Researcher: The target is a PKD domain-containing protein from Bacteria division WOR-3, possibly just one domain of it: MSIRRAWRAGVLVLLGACEMAGPLGGENHRPWSPAVSGPSAALVGERLEFSVVVFDPDGDRVRVFVAWGDGDTSDYGEFVFSGAEVIFEHSYREPGTFSISARCHDLEPKFSDWSRPRAVSVTRP

The starting design is an 89-residue minibinder: MSYKELSEEELEKLLKELEEEIKAFLKKMIEERDYESDAVFELLGEYFQKKLESYDDEVQIAIMKKYAKVLQKFWEERKKKKKEEEEEQ

Computed backbone of the complex, before any changes:
């Protein structure tokens, strides 16, 4: 299914859905799940960089938190505006396949859902 | 499970079409239906995130950045309109 077709049909469907069950003011205005990009393969001990882009539908600032899948997590980043690209660095100490996810939250706080898991395959050099 | 990749030309075309669709949607929902902007953005966000799940990470990043630019302009225009309405009262 192409995003183009679903998007155009979604505009008409969203208008109908809003009339039937649209959210009201004072509701949870959560940031969107972040988008995460970076390497899919690495060596043990290699310093990796991951890019995380955030979006808050209200235009609020948010900050990012990353779960590396190896039991470690990032510190929170600084609060940034939507569209900002935040760089996180990490190294894996053991070989394996790790699942990376990120989330963000605004100042209230309201939390995004976790990003889709991103697999990183780590091998010994 | 592989995610959909796009060539540079396909991505640029998608981003242009997406920008036009987002602008039209926001205008229609806010200007014609008088819905609260938060509710409209939540519905748009849920629809958008579901559609993005099939694309690779690079495409998702590009789309998110485009949304942020369109949203920023929309918020600026909405602030201006709200200020004008308050001055008329």
């Amino acid at each position: 299914m192409s995003i183009r077709r679903a998007w155009r049909a979604g505009v008409l469907v969203l208008l109908g859905a809003c009339e039937m069950a649209g959210p009201l003011g004072g509701e949870n205005h959560r940031p969107w799940s972040p988008a995460v990009s970076g390497p899919s393969a690495a060596l043990v001990g290699e310093r990796l960089e991951f890019s995380v882009v955030v979006f808050d539908p209200d235009g609020d600032r948010v900050r990012v938190f990353v779960a590396w899948g190896d039991g470690d997590t990032s510190d929170y980043g600084e609060f940034v505006f939507s569209g900002a690209e935040v760089i996180f660095e990490h190294s894996y100490r053991e070989p394996g396949t790790f699942s990376i996810s990120a989330r963000c939250h605004d100042l209230e706080p309201k939390f995004s859902d976790w990003s889709r898991p991103r697999a990183v395959s780590v091998t010994r050099p | 499970m592989s995610y959909k990749e796009l060539s540079e030309e396909e991505l640029e075309k998608l981003l242009k079409e997406l920008e036009e669709e987002i602008k039209a949607f926001l205008k229609k929902m806010i200007e014609e239906r008088d819905y609260e902007s938060d509710a409209v953005f939540e519905l748009l966000g849920e629809y958008f995130q579901k559609k993005l799940e099939s694309y690779d990470d690079e495409v998702q990043i590009a789309i998110m950045k485009k949304y942020a630019k369109v949203l920023q302009k929309f918020w600026e225009e909405r602030k201006k309109k709200k200020k004008e309405e308050e001055e008329e009262q």

How does it sit?

Modeller: Its third helix lays Ile61, Met64, Tyr67, Ala68 and Leu71 across a patch that includes the target's Trp32, Val53 and Phe55. Binder Asp57 forms salt bridges with target Arg116 and Arg118, and binder Lys65 with target Glu85. The second helix meets the target's His29 and Trp32. All structures and binding effects here are computed, with no experimental test behind them.

Researcher: That is our template until something beats it, and every change is to the binder. Does asparagine in place of Lys65 leave the target bound more firmly?

Modeller: No, less firmly, the prediction says. Lysine packs against the target's Val53 and pairs with its Glu85. The variant has no reliable pose, but short, neutral asparagine presumably can't replace that salt bridge.

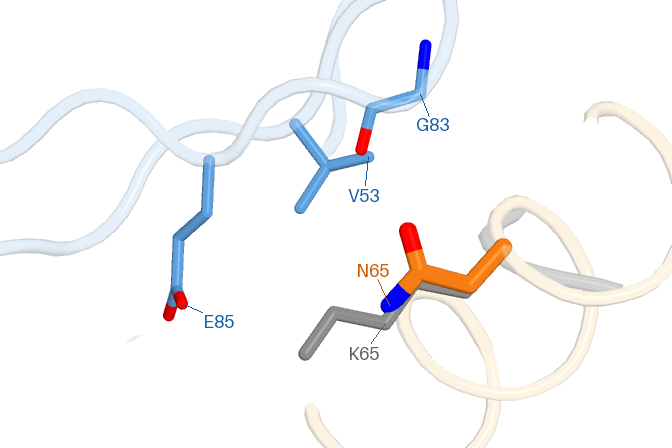
Asparagine in place of Lys65 near target Val53 and Glu85, with the old side chain gray, the new orange and target residues blue. Dashes in these pictures mark polar contacts in a single prediction; the discussion ignores those that don't recur across predictions.

Researcher: Judge histidine in place of Glu42: does binding drop?

Modeller: Yes, it is predicted to drop. Glutamate rests against the target's His29, and with histidine the docking becomes uncertain. A flexible acid may suit that neighbor better than a second ring.

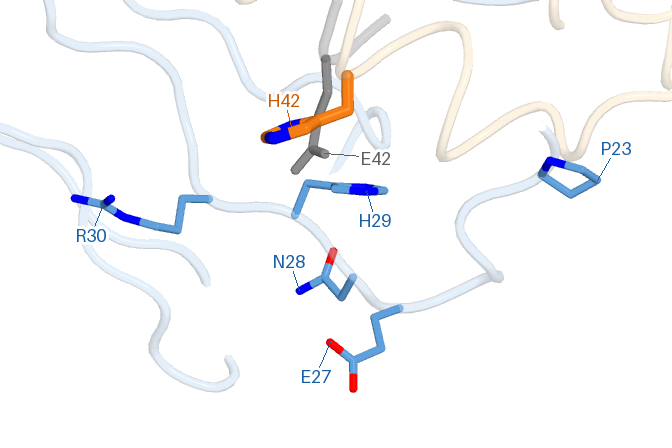
Histidine in place of Glu42, with target Glu27, His29 and Arg30.

Researcher: With phenylalanine in place of Gln60, is the binder less sticky?

Modeller: Yes, less sticky in the prediction. Glutamine only grazes the target's Ala35 and Arg116. No dependable pose emerges, so crowding by the rigid ring is just a guess.

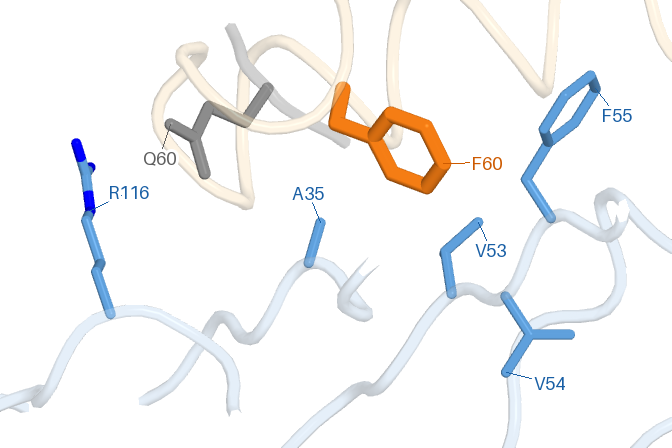
Phenylalanine in place of Gln60, laid onto the earlier pose, near target Ala35 and Arg116.

Researcher: I'm curious whether aspartate in place of Glu21 gives a firmer hold.

Modeller: No, the predicted hold is about as firm. The pose shifts and a faint contact with the target's Arg4 disappears, apparently at little cost.

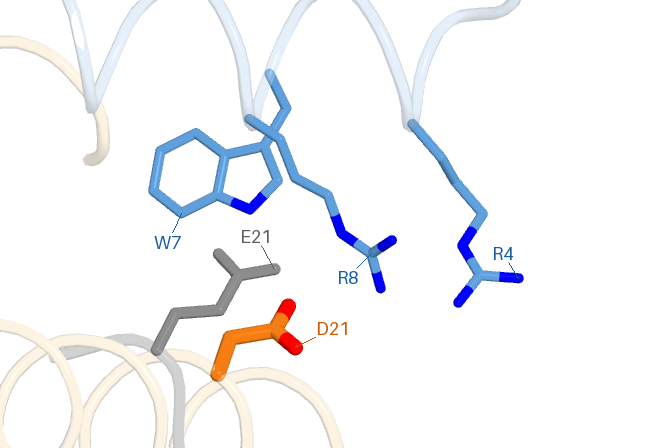
Aspartate in place of Glu21, with target Arg4, Trp7 and Arg8.

Researcher: Does binding drop with phenylalanine in place of Tyr67?

Modeller: No, modelled binding holds steady. Despite a shifted pose, either ring packs against the target's Trp32 and Phe55, so the hydroxyl seems dispensable.

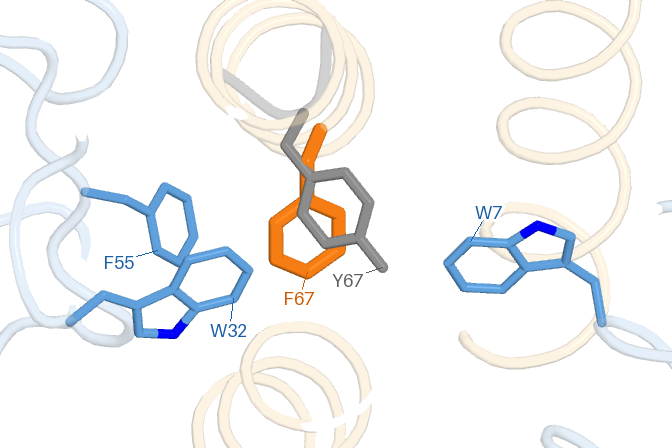
Phenylalanine in place of Tyr67, with target Trp32 and Phe55.

Researcher: Does glutamine in place of Asp34 make it less sticky?

Modeller: No, it is predicted to be stickier, and becomes the template. Neither loop residue keeps a contact with the target. The pose shifts, and binder Phe41 replaces Glu42 against target His29, but the contacts don't reveal why.

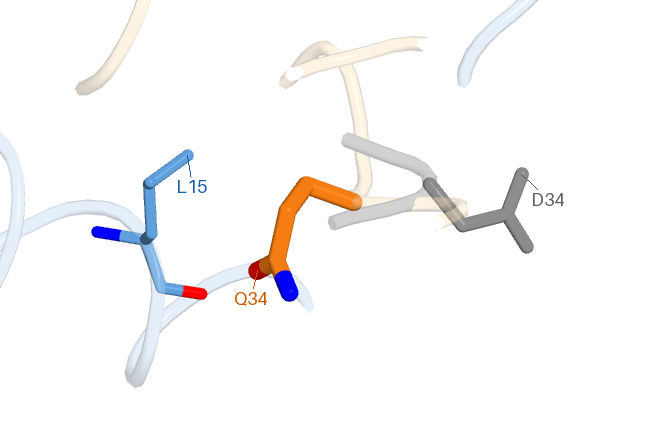
Glutamine in place of Asp34, with target Leu15.

Researcher: Is the target held more firmly with isoleucine in place of Trp75?

Modeller: No, less firmly, as computed. Tryptophan packs against the target's Pro57 and Asp58 and hydrogen-bonds to that proline's backbone. Isoleucine, smaller and lacking a side-chain donor, just brushes the proline, which probably explains the loss.

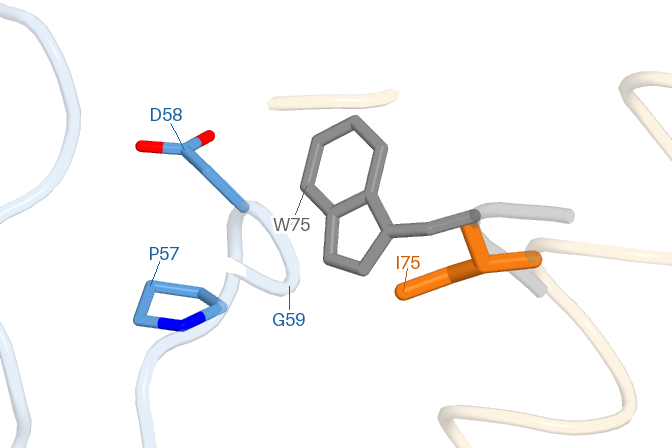
Isoleucine in place of Trp75, with target Pro57, Asp58 and Gly59.

Researcher: Judge a pair, glutamate in place of Asp38 and methionine in place of Gly45: does binding drop?

Modeller: No, predicted binding climbs, and both enter the template. Glycine hardly reaches the target's Trp32, whereas methionine, in a shifted pose, packs against its Phe55 and Pro57. Binder position 38 gives up a hydrogen bond to target His29 and trades one like-charged target neighbor, Glu27, for another, Asp58. The added nonpolar packing is a plausible cause, but this round can't separate the changes.

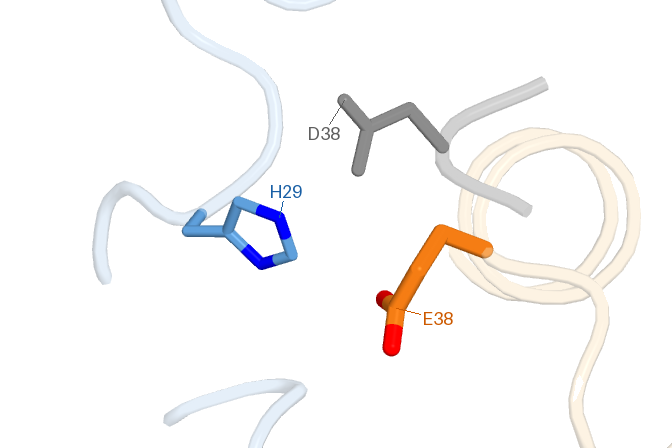
Glutamate in place of Asp38, with target His29.

Researcher: With aspartate in place of Glu46 and tyrosine in place of Gln60, is it less sticky?

Modeller: Yes, far less by prediction, with no trustworthy pose. Binder Glu46 has no lasting target contact and Gln60 only glancing ones. Another ring at 60 echoes the phenylalanine round, though either change could be responsible.

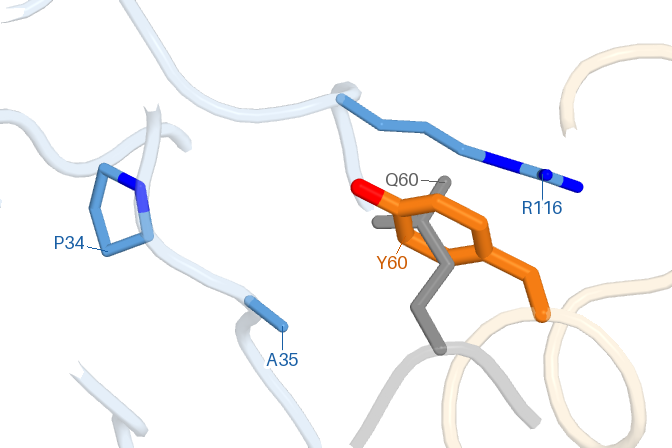
Tyrosine in place of Gln60, with target Pro34, Ala35 and Arg116.

Researcher: On the current template, does isoleucine in place of Trp75 give a firmer hold?

Modeller: No, a far weaker one is expected. Tryptophan now also covers the target's Phe55, Gly59 and Ser82. Isoleucine keeps only Phe55 and Pro57, the backbone hydrogen bond goes, and the pose moves. The larger penalty may reflect having more packing to lose.

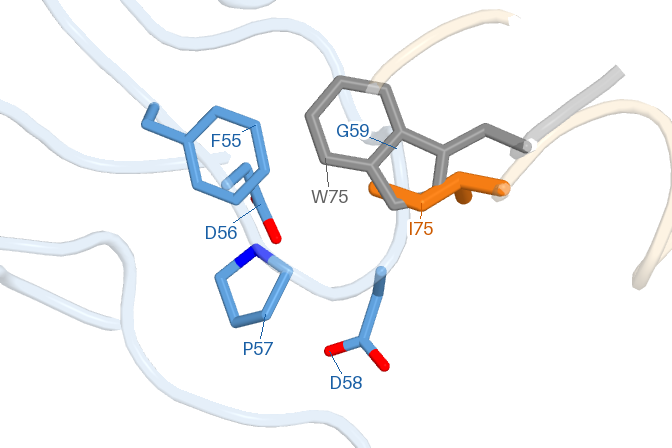
Isoleucine in place of Trp75, with the target loop from Phe55 to Gly59.

Researcher: Does binding drop with valine in place of Ala24?

Modeller: No, it holds steady in the prediction. Alanine skims the target's Trp7 and valine makes no lasting contact, so little seems at stake.

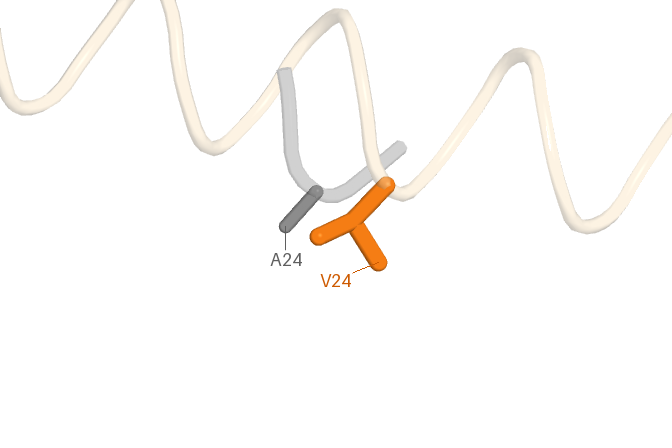
Valine in place of Ala24, with no target residue close enough to show.

Researcher: Do alanine in place of Glu38 and isoleucine in place of Leu52 make it less sticky?

Modeller: Yes, it is modelled as less sticky. Alanine removes the like-charge encounter with target Asp58 and touches target Met20, while isoleucine keeps leucine's contact with target Trp32. But the pose shifts, and the binder's first helix loses packing against target Trp7. Neither change can be singled out.

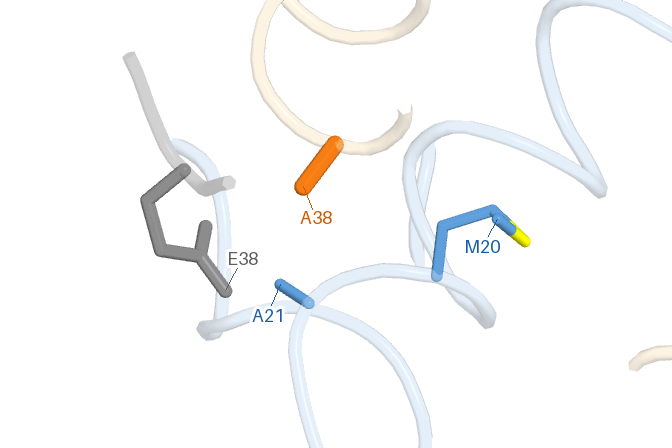
Alanine in place of Glu38, with target Met20 and Ala21.

Researcher: I'm curious whether histidine in place of Asp56 binds more firmly.

Modeller: No, about equally, by prediction. Both loop residues merely graze the target's Arg116, so this acid seems to contribute little.

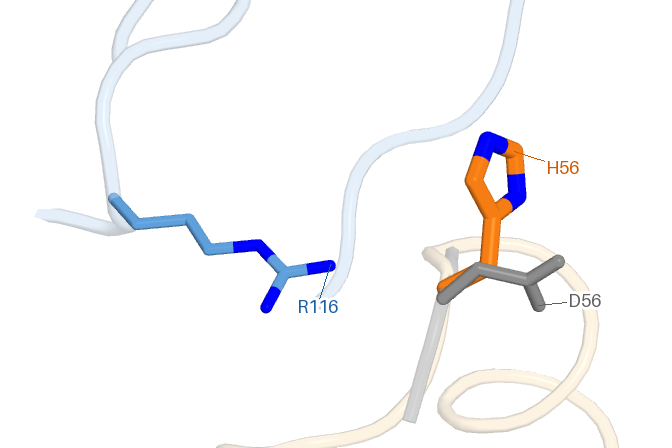
Histidine in place of Asp56, with target Arg116.

Researcher: Judge glutamate in place of Gln60 with phenylalanine in place of Met64: does binding drop?

Modeller: Yes, predicted binding drops sharply, and no convincing pose remains. Flexible methionine lies across the target's Val53, Val54 and Phe55, where a stiff ring may not fit. The new charge at binder position 60, beside target Ala35 and Arg116, could also be responsible.

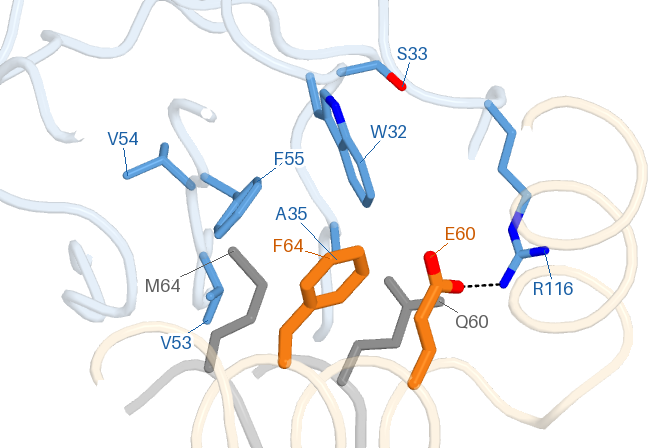
Glutamate in place of Gln60 and phenylalanine in place of Met64, with target Ala35, Val53, Phe55 and Arg116.

Researcher: With tyrosine in place of Lys65, is it less sticky?

Modeller: Yes, much less in the prediction, and the pose is unresolved. Like asparagine, tyrosine can't form a salt bridge with the target's Glu85. The shared outcome suggests this spot wants a long, positively charged side chain.

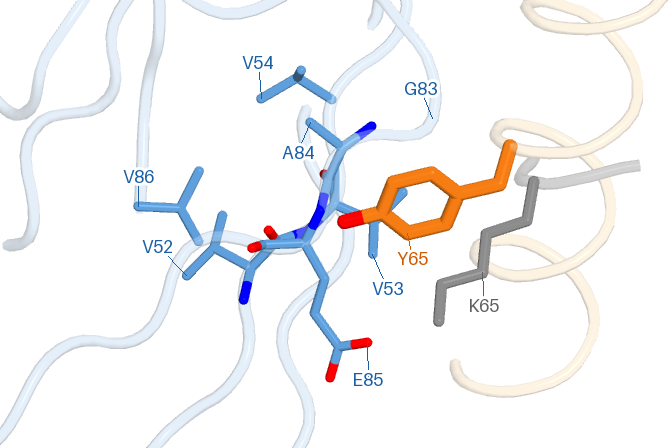
Tyrosine in place of Lys65, laid onto the earlier pose, near target Val53 and Glu85.

Researcher: Does glutamine in place of Met45 hold the target more firmly?

Modeller: No, less firmly, as modelled. In a shifted pose, glutamine packs against and hydrogen-bonds to the target's Trp32, but leaves its Phe55 and Pro57. The polar contact apparently doesn't repay the lost nonpolar packing.

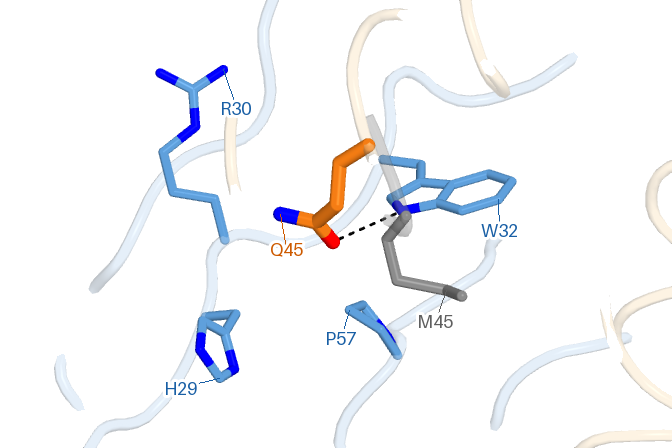
Glutamine in place of Met45, with target His29, Trp32 and Pro57.

Researcher: Does binding drop with glutamine in place of Phe48?

Modeller: No, computed binding holds steady. Both only brush the target's Trp32. The binder's first helix also loses packing against target Trp7, so that contact looks expendable.

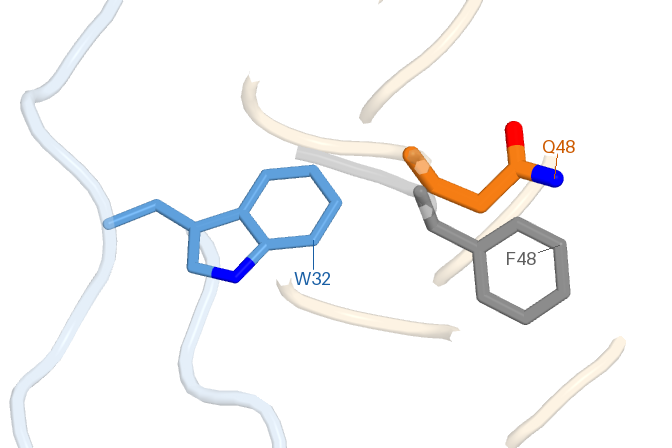
Glutamine in place of Phe48, with target Trp32.

Researcher: Does methionine in place of Leu26 make it less sticky?

Modeller: No, it is predicted to be about as sticky. Neither has a steady target contact. Binder Met45 slips off target Phe55 without evident cost.

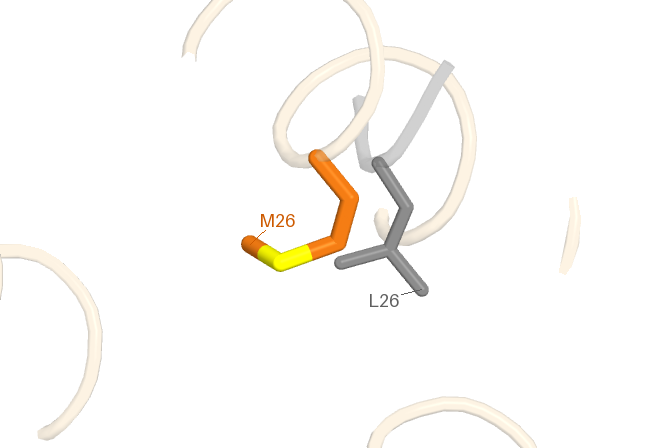
Methionine in place of Leu26, with no target residue close enough to show.

Researcher: Is the target bound more firmly with valine in place of Arg78?

Modeller: Yes, more firmly by prediction, so valine joins the template. Arginine has no lasting target contact, and valine only grazes the target's Leu24. The pose shifts, bringing binder Leu71 onto target Pro57 and taking binder Trp75 off target Phe55. The gain may come from that resettling, though the contacts don't establish it.

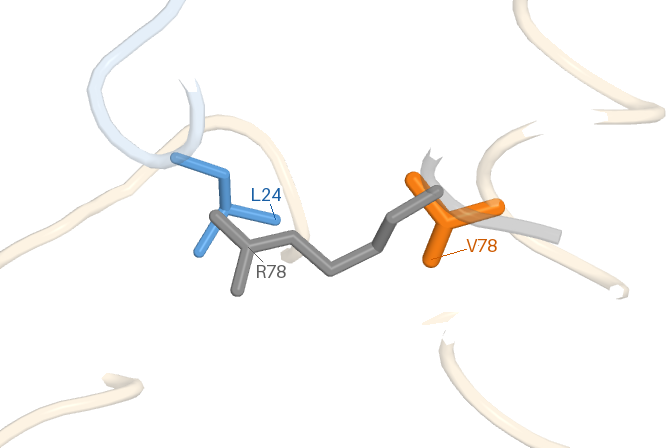
Valine in place of Arg78, with target Leu24.

Researcher: Which design comes out best overall?

Modeller: The one carrying Gln34, Glu38, Met45 and Val78: MSYKELSEEELEKLLKELEEEIKAFLKKMIEERQYESEAVFELLMEYFQKKLESYDDEVQIAIMKKYAKVLQKFWEEVKKKKKEEEEEQ

It is predicted to bind far better than the start, with a confidently modelled interface.

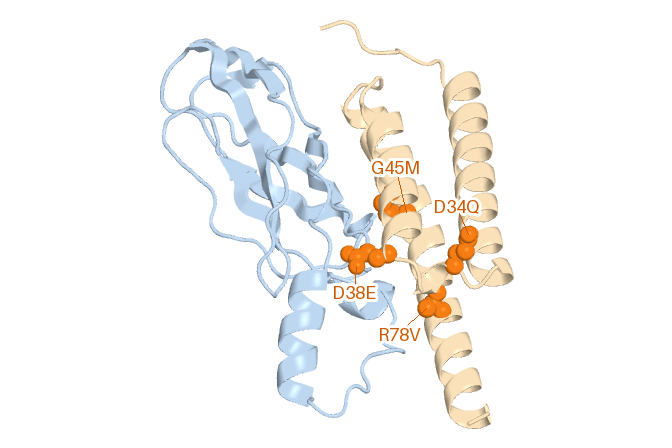
The whole final complex, target pale blue and binder pale orange, with side chains that differ from the start as orange spheres.

Researcher: So what does this target want from a binder?

Modeller: The predictions favor nonpolar cover over the target's Trp32, Val53, Phe55 and Pro57. The binder supplies it largely through Ile61, Met64, Ala68 and Leu71, an aromatic ring at 67, and methionine, preferred to glutamine, at 45. Binder Trp75 offers both a broad ring and a hydrogen bond to the backbone of target Pro57.

Around that patch, they favor binder Lys65 opposite target Glu85, and binder Glu42 beside target His29. The binder's Asp57 and Glu58 also pair with target arginines, Asp57 with Arg116 and both with Arg118, though no round tests them.

They argue against shrinking binder Trp75, replacing Lys65 with a neutral residue, or putting a ring at 42 or 60. Phenylalanine at binder position 64 is suspect, but appears only in a pair. Binder positions 21, 24, 26, 48 and 56 tolerate the changes tried, while Gln34 and Val78 are favored despite little or no direct contact, so peripheral positions are worth exploring too.